# Side-chain swaps in an antibody Fv against a bacterial MoaD family protein

Target, a bacterial MoaD family protein: MLIKYFADVRQLSGCEDQPWTKAAPTLRELLEGLGAQHGAGFRERVFSGQELSPTIIILVNGHHVAHLQGLQTKLGPEDTVAIFPMVAGG

Starting Fv (heavy chain H: and light chain L:, each numbered sequentially): VH: EVQLVESGGGLVQPGGSLRLSCAASGFTSSDRLMHWVRQAPGKGLEWVARIDTRDDDTRYADSVKGRFTISADTSKNTAYLQMNSLRAEDTAVYYCARLRWDPENPFAPETYWGQGTLVTVSS VL: DIQMTQSPSSLSASVGDRVTITCRASQDIYLYPPLDLAWYQQKPGKAPKLLIYWASRLQSGVPSRFSGSGSGTDFTLTISSLQPEDFATYYCQQEHSGSLTFGQGTKVEIK

Predicted starting complex, target first:
Amino acid sequence: MLIKYFADVRQLSGCEDQPWTKAAPTLRELLEGLGAQHGAGFRERVFSGQELSPTIIILVNGHHVAHLQGLQTKLGPEDTVAIFPMVAGG
Amino acid sequence: EVQLVESGGGLVQPGGSLRLSCAASGFTSSDRLMHWVRQAPGKGLEWVARIDTRDDDTRYADSVKGRFTISADTSKNTAYLQMNSLRAEDTAVYYCARLRWDPENPFAPETYWGQGTLVTVSS
Amino acid sequence: DIQMTQSPSSLSASVGDRVTITCRASQDIYLYPPLDLAWYQQKPGKAPKLLIYWASRLQSGVPSRFSGSGSGTDFTLTISSLQPEDFATYYCQQEHSGSLTFGQGTKVEIK
Repeated sequence: MLIKYFADVRQLSGCEDQPWTKAAPTLRELLEGLGAQHGAGFRERVFSGQELSPTIIILVNGHHVAHLQGLQTKLGPEDTVAIFPMVAGG
Repeated sequence: EVQLVESGGGLVQPGGSLRLSCAASGFTSSDRLMHWVRQAPGKGLEWVARIDTRDDDTRYADSVKGRFTISADTSKNTAYLQMNSLRAEDTAVYYCARLRWDPENPFAPETYWGQGTLVTVSS
Repeated sequence: DIQMTQSPSSLSASVGDRVTITCRASQDIYLYPPLDLAWYQQKPGKAPKLLIYWASRLQSGVPSRFSGSGSGTDFTLTISSLQPEDFATYYCQQEHSGSLTFGQGTKVEIK
């Protein structure tokens, strides 16, 4: 699958686009794997405790994961996952 | 080239059944969600159901729960709506709707609608 | 289920008028930002056409006279200068936990 990073998430990942070929049957497992690769700063940006940070937007093939299955959203090798911050204007 | 085509509409008696099809072209397996939306004559739009074709997760409007079943056959790029125990209030044009997404433009999804298929439930 | 109530149900306006259509949700329609609220235009005998998504983002190919705003329970579609091709029915639509709800529609007619 392809991971796309935007804004400050891109700085934490160190890349704009990343192929991911390791096993990631759900979004949780993907994000845990990305956190292990990119380090604690990335993990703390994406997670708030055991849940997704309320300031992070994750789209799977253009769908916000709150409209799928959240962290339990199933993923496949053809999926694209976009990770970016909610841009706080005020 | 990108197209959704509904079929299977027709006249049916109350209590009867119909199966609608939505054939898609120009979509890929990455285009996960497919929706059915209906519109009764002279009335507004009503969402009916959706399926996530990745994992067959389904959601239904309360008005159709227990009577309608959404399914998909990804090998045929086709979604279905099995409608059982039909009622007069199910009379409507049934649209399928789907999002096509370009990962290079993650905030600008494209939506596609079919032209609809008419279901008439009448004695 | 979240109910979406549009106001007005219909209106008559002249070419060049500023038109405002409102949509009220029965409860706040977000658990995770951003809100996923859309506006559609529908002409008789045609499928709906997406105008606004994500409450305020303009769909590609839609004229800039259309704009969306709002948050929480109150959302607005504005047409800044009504054109002849804008006489249609407009629907708001929300998404919550993968379920959709449409407003009842607002018919915009030529005065």

All structures here were predicted, and every binding outcome was computed from them rather than measured.

## H:S30H and L:G98S

H:S30H with L:G98S was predicted to be highly unfavorable for binding. In the starting design, the first parent, the backbone of H:Ser30 hydrogen-bonded to target Asn61, while L:Gly98 grazed target Ala66 and His67. The variant could not be placed reliably on the target. Either larger side chain may have crowded a close approach.

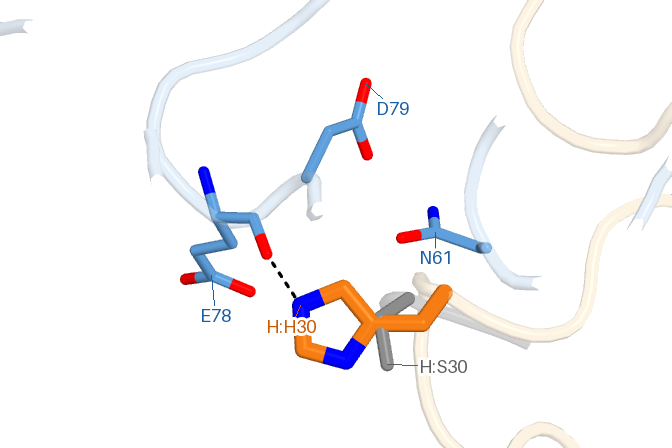
H:S30H beside target Asn61, Glu78 and Asp79, with the old side chain gray, the new one orange and target residues blue. In every panel, a dashed line is a polar contact in that particular model; the discussion ignores those that don't recur across predictions.

## H:R32L and L:P34G

The predicted effect of H:R32L with L:P34G was much weaker binding. H:Arg32 had packed against target Val60 and Asn61, hydrogen-bonded to the Lys74 backbone and formed a salt bridge with Asp79, whereas L:Pro34 had no lasting contact. No dependable complex emerged. Leucine's inability to make those polar bonds was a plausible cause, although glycine may also have loosened CDR-L1.

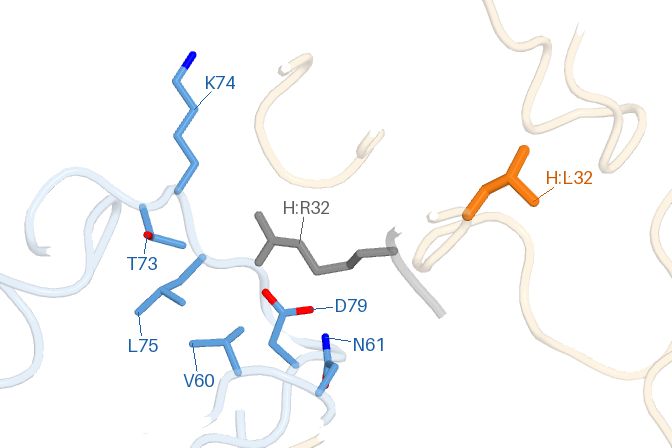
H:R32L among target Val60, Asn61, Lys74 and Asp79.

## H:R100K and L:L31P

The modelled affinity of the variant with H:R100K and L:L31P was higher than the parent's, and it became the new parent. Neither position, in CDR-H3 and CDR-L1 respectively, touched the target consistently before or after, so the contacts did not explain the gain.

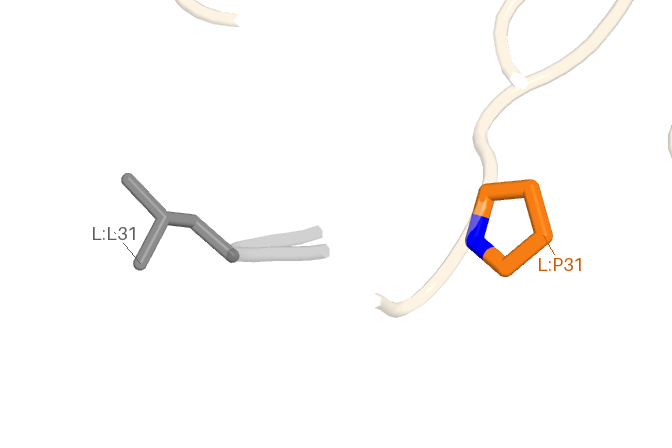
L:L31P, with no target residue near enough to be drawn.

## H:P109E and L:P31L

H:P109E with L:P31L was computed to be very unfavorable for binding. Neither parent proline had held the target, yet the variant had no credible binding mode. The light-chain swap merely restored the starting leucine, which cast suspicion on the new charge in CDR-H3 without isolating it.

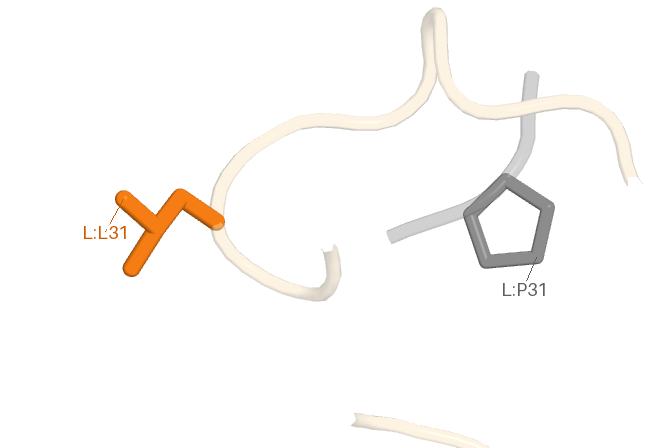
L:P31L, with no target residue within drawing range.

## H:L33V and H:P103D

The expected effect of H:L33V with H:P103D was far weaker binding. H:Leu33 had rested on target His63 and Leu68, and H:Pro103 had brushed target Lys4 and Thr80. The variant's placement was uncertain. Valine may have been too short for the His63 and Leu68 patch, or aspartate may have disturbed CDR-H3.

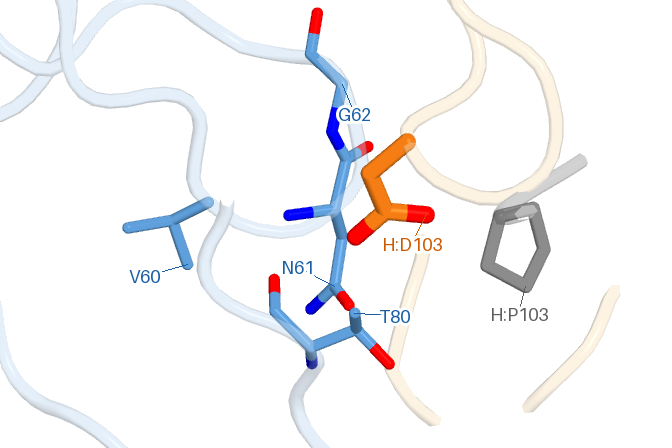
H:P103D near target Val60, Asn61, Gly62 and Thr80.

## H:R50Y

The H:R50Y variant's predicted affinity was far below the parent's. H:Arg50, in CDR-H2, had hydrogen-bonded to the backbone of target His67, and this swap alone left no convincing complex. A rigid aromatic ring probably could not reproduce the reach and bonding geometry of arginine.

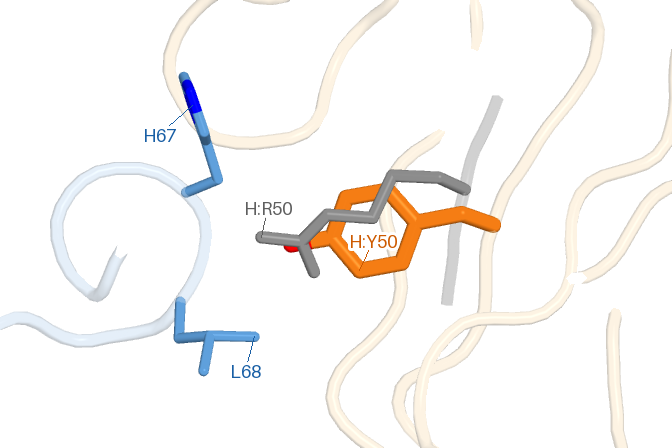
H:R50Y beside target His67 and Leu68.

## L:S97T

L:S97T was predicted to be unfavorable for binding. The backbone of L:Ser97, in CDR-L3, had hydrogen-bonded to target His67, which threonine only skimmed. Its branched side chain may have nudged the backbone out of register. New packing of H:Phe107 on target Phe6 and of L:Tyr32 on target Ile57 did not compensate.

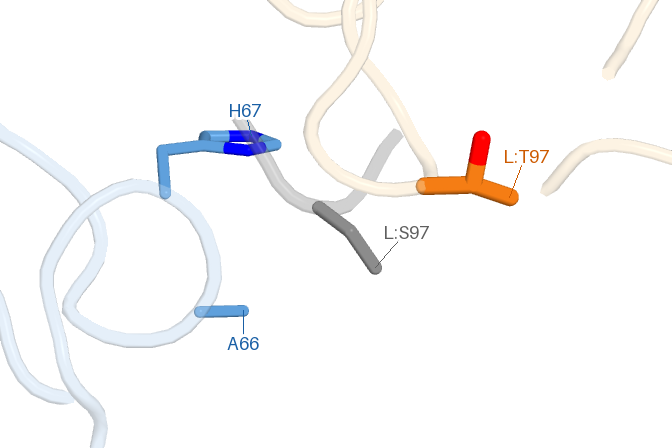
L:S97T beside target Ala66 and His67.

## H:S29N and L:G98S

The computed effect of H:S29N with L:G98S was weaker binding. Heavy-chain position 29 made no regular contact with either side chain. L:Gly98 had a backbone hydrogen bond to target His67 in this parent, while serine kept only a glancing touch, suggesting that the bond depended on glycine's small size or flexibility.

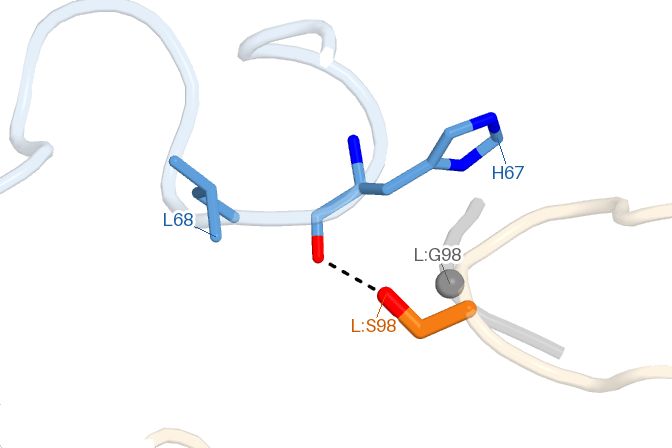
L:G98S beside target His67 and Leu68.

## H:L33F and L:Y32W

With H:L33F and L:Y32W, modelled affinity was much lower than the parent's. H:Phe33 still lay against target His63 and Leu68, as leucine had. L:Tyr32 had packed on target His64 and Met86, but tryptophan kept only Met86. H:Phe107 gained target Phe6, and L:Trp54 gained target Leu59. Either bulkier residue may have fitted poorly, though these modest changes hardly explained so large a drop.

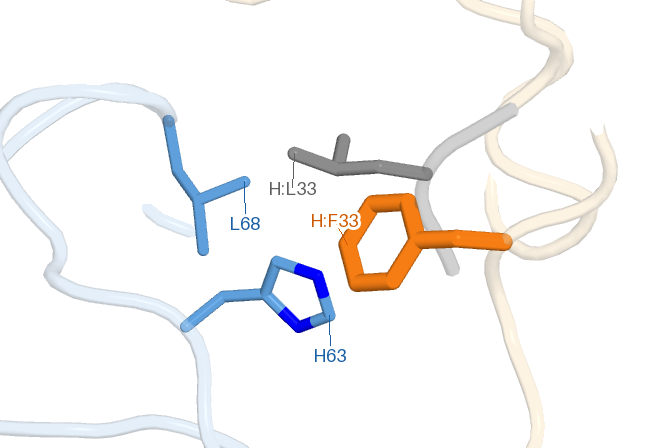
H:L33F beside target His63 and Leu68.

## L:Y30L and L:G98P

L:Y30L with L:G98P was modelled as unfavorable for binding. L:Leu30 packed against target Met86, which tyrosine had scarcely reached, and L:Glu95 gained a backbone hydrogen bond to target His67. However, L:Pro98 lost glycine's backbone bond to that histidine. Proline restricts the backbone and lacks an amide hydrogen, which may have outweighed the gains.

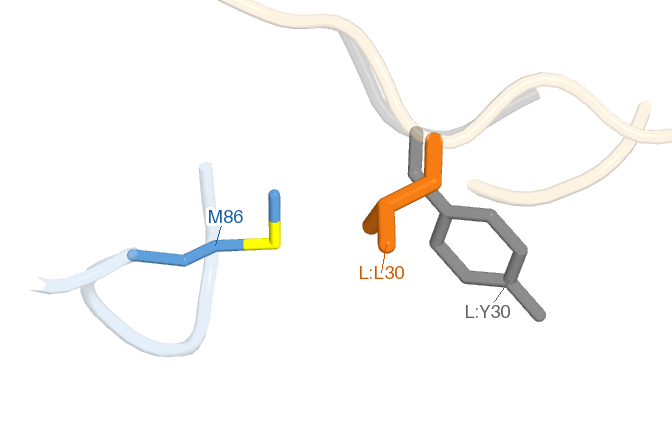
L:Y30L beside target Met86.

## H:R32I and L:S97N

Binding was expected to become much weaker with H:R32I and L:S97N. H:Arg32 had engaged target Val60, the Lys74 backbone and Asp79, while L:Ser97 had its backbone bond to target His67. No trustworthy arrangement was found. Both hydrophobic replacements of H:Arg32 had now fared alike, suggesting a need for its polar tip, though each came with another swap.

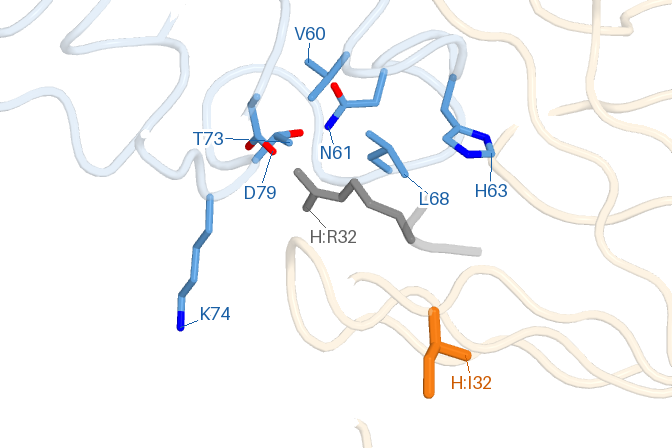
H:R32I among target Val60, His63, Leu68, Lys74 and Asp79.

## H:D102N and H:P109T

The variant with H:D102N and H:P109T had higher predicted affinity than the parent and replaced it. Heavy-chain position 102 stayed out of steady contact, whereas H:Thr109 packed against target Gly62, which proline had not. Nearby, H:Trp101 released target Gly62, H:Pro106 moved from target Phe6 to Lys4, H:Phe107 gained target Phe6, and L:Trp54 gained target Leu59. CDR-H3 seemed to have settled into a closer fit, for which neither swap could be credited alone.

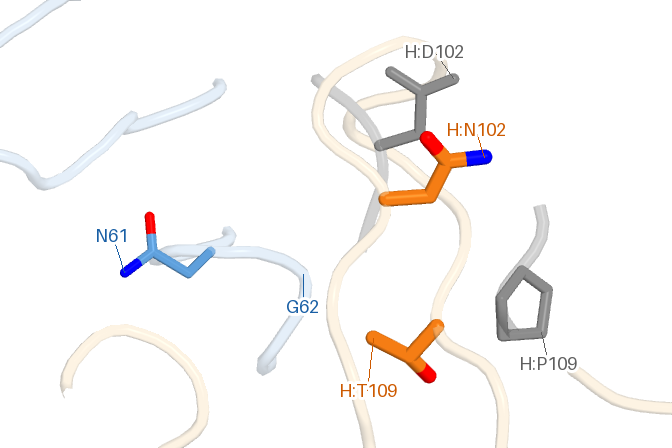
H:P109T and H:D102N near target Asn61 and Gly62.

## H:F107G

H:F107G was predicted to be strongly unfavorable for binding. H:Phe107 had nestled against target Phe6 and Phe84, and glycine kept neither contact. H:Arg32 also lost its packing on target Leu68. This single swap pointed to the aromatic cluster as a major anchor of the interface.

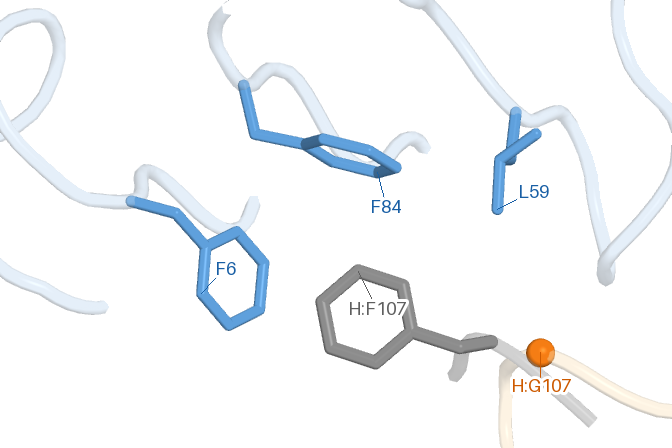
H:F107G beside target Phe6, Leu59 and Phe84.

## L:L35I and L:E95D

The modelled effect of L:L35I with L:E95D was weaker binding. L:Ile35 lost leucine's contact with target Ile57, while L:Asp95 kept glutamate's packing on target His67 and added a hydrogen bond to it. The Fv shifted, gaining contacts that included a bond from H:Asp52 to target Gln69. Meanwhile, H:Leu99 left target His63, and H:Trp101 left target Asn61 and Thr80. The new contacts apparently did not repay the lost packing.

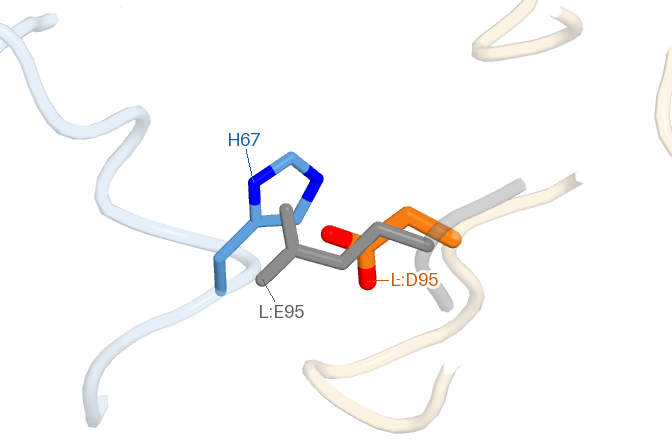
L:E95D beside target His67.

## L:L35P and L:G98A

Computed affinity with L:L35P and L:G98A was far lower than the parent's. L:Ala98 grazed target His67, much as glycine did in this parent. L:Pro35 gave up target Ile57, while H:Pro106, L:Tyr32 and L:Trp54 lost target Lys4, Met86 and Leu59, respectively. Proline may have distorted CDR-L1, although alanine's share could not be separated.

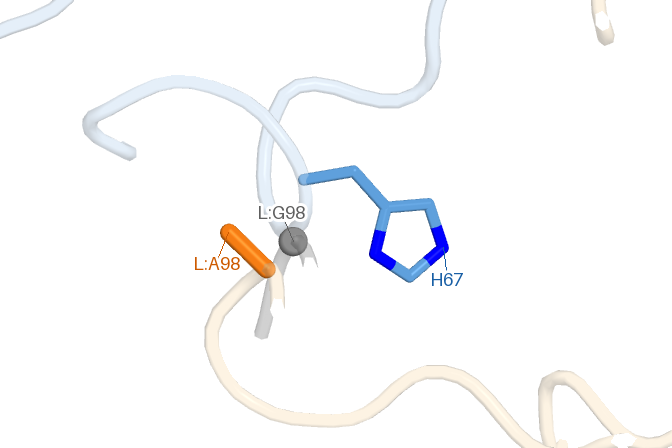
L:G98A beside target His67.

## H:D52M and L:E95Q

H:D52M with L:E95Q was predicted to be highly unfavorable for binding. H:Asp52 had lightly touched target Leu68, whereas methionine packed on both His63 and Leu68. L:Gln95 retained glutamate's contact with target His67. The Fv moved, and CDR-H3 gained contacts, including a salt bridge from H:Glu104 to target Lys4. However, H:Ser30 lost its bond to target Asn61, and H:Arg32 lost target His63 and Leu68. Methionine may have displaced the arginine from that patch.

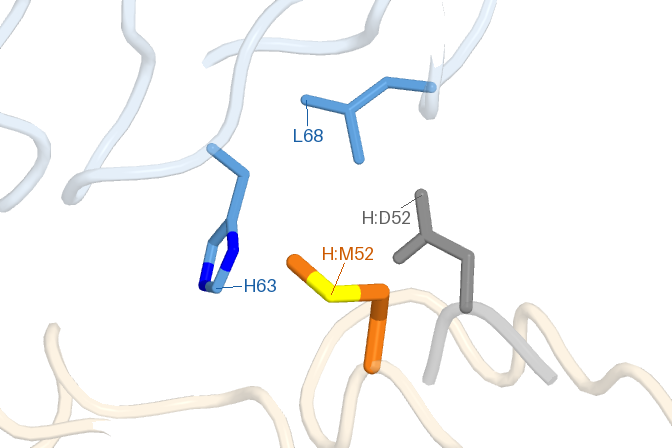
H:D52M beside target His63 and Leu68.

## H:L99E

The predicted effect of H:L99E was stronger binding, and the swap was kept. H:Glu99, in CDR-H3, packed against target His63 as leucine had, and H:Thr109 now reached His63 too. A carboxylate may have suited the polar imidazole better, although no hydrogen bond or salt bridge appeared between them.

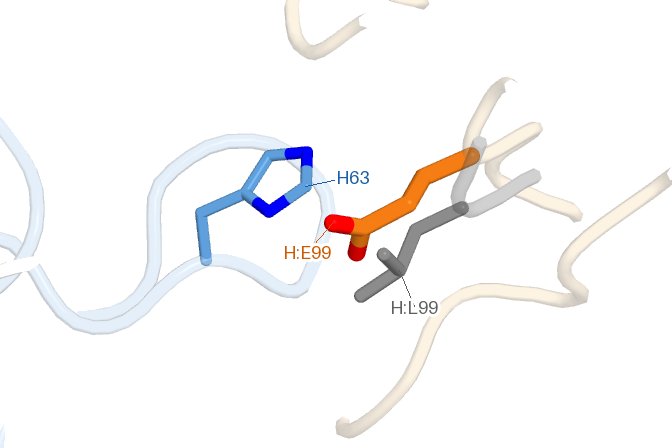
H:L99E beside target His63.

## The final design and what the target favored

The best design overall combined H:L99E, H:R100K, H:D102N, H:P109T and L:L31P, and was predicted to bind far better than the start.

Final sequence: VH: EVQLVESGGGLVQPGGSLRLSCAASGFTSSDRLMHWVRQAPGKGLEWVARIDTRDDDTRYADSVKGRFTISADTSKNTAYLQMNSLRAEDTAVYYCAREKWNPENPFATETYWGQGTLVTVSS VL: DIQMTQSPSSLSASVGDRVTITCRASQDIYPYPPLDLAWYQQKPGKAPKLLIYWASRLQSGVPSRFSGSGSGTDFTLTISSLQPEDFATYYCQQEHSGSLTFGQGTKVEIK

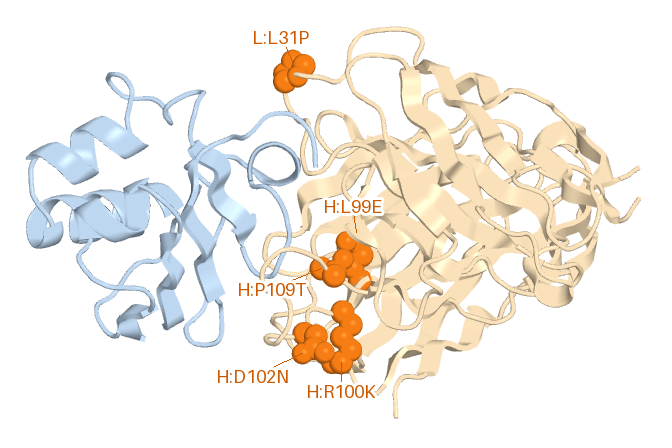
The final complex, with the target pale blue, the binder pale orange and side chains that differ from the start as orange spheres.

The predictions favored an aromatic anchor, H:Phe107, on the target's strand residues Phe6, Leu59 and Phe84, supported by L:Trp54. Target His63 and Leu68 suited the medium-sized H:Leu33, and His63 also accommodated the polar H:Glu99 and H:Thr109. Long hydrogen-bond donors were favored at H:Arg50 and probably H:Arg32, which reached the target backbone at His67 and Lys74, while H:Arg54 paired with target Asp79. Around target His67, the preferred design kept the acidic L:Asp36 and L:Glu95 and the small, backbone-bonding L:Ser97 and L:Gly98.

The predictions disfavored stripping the ring from H:Phe107, placing one at H:Arg50, or branching L:Ser97. Paired swaps also argued, less directly, against making H:Arg32 hydrophobic, resizing H:Leu33, enlarging L:Gly98 or replacing L:Leu35. Added contacts were no guarantee of predicted gain: every improvement involved CDR-H3 and left these anchoring residues unchanged.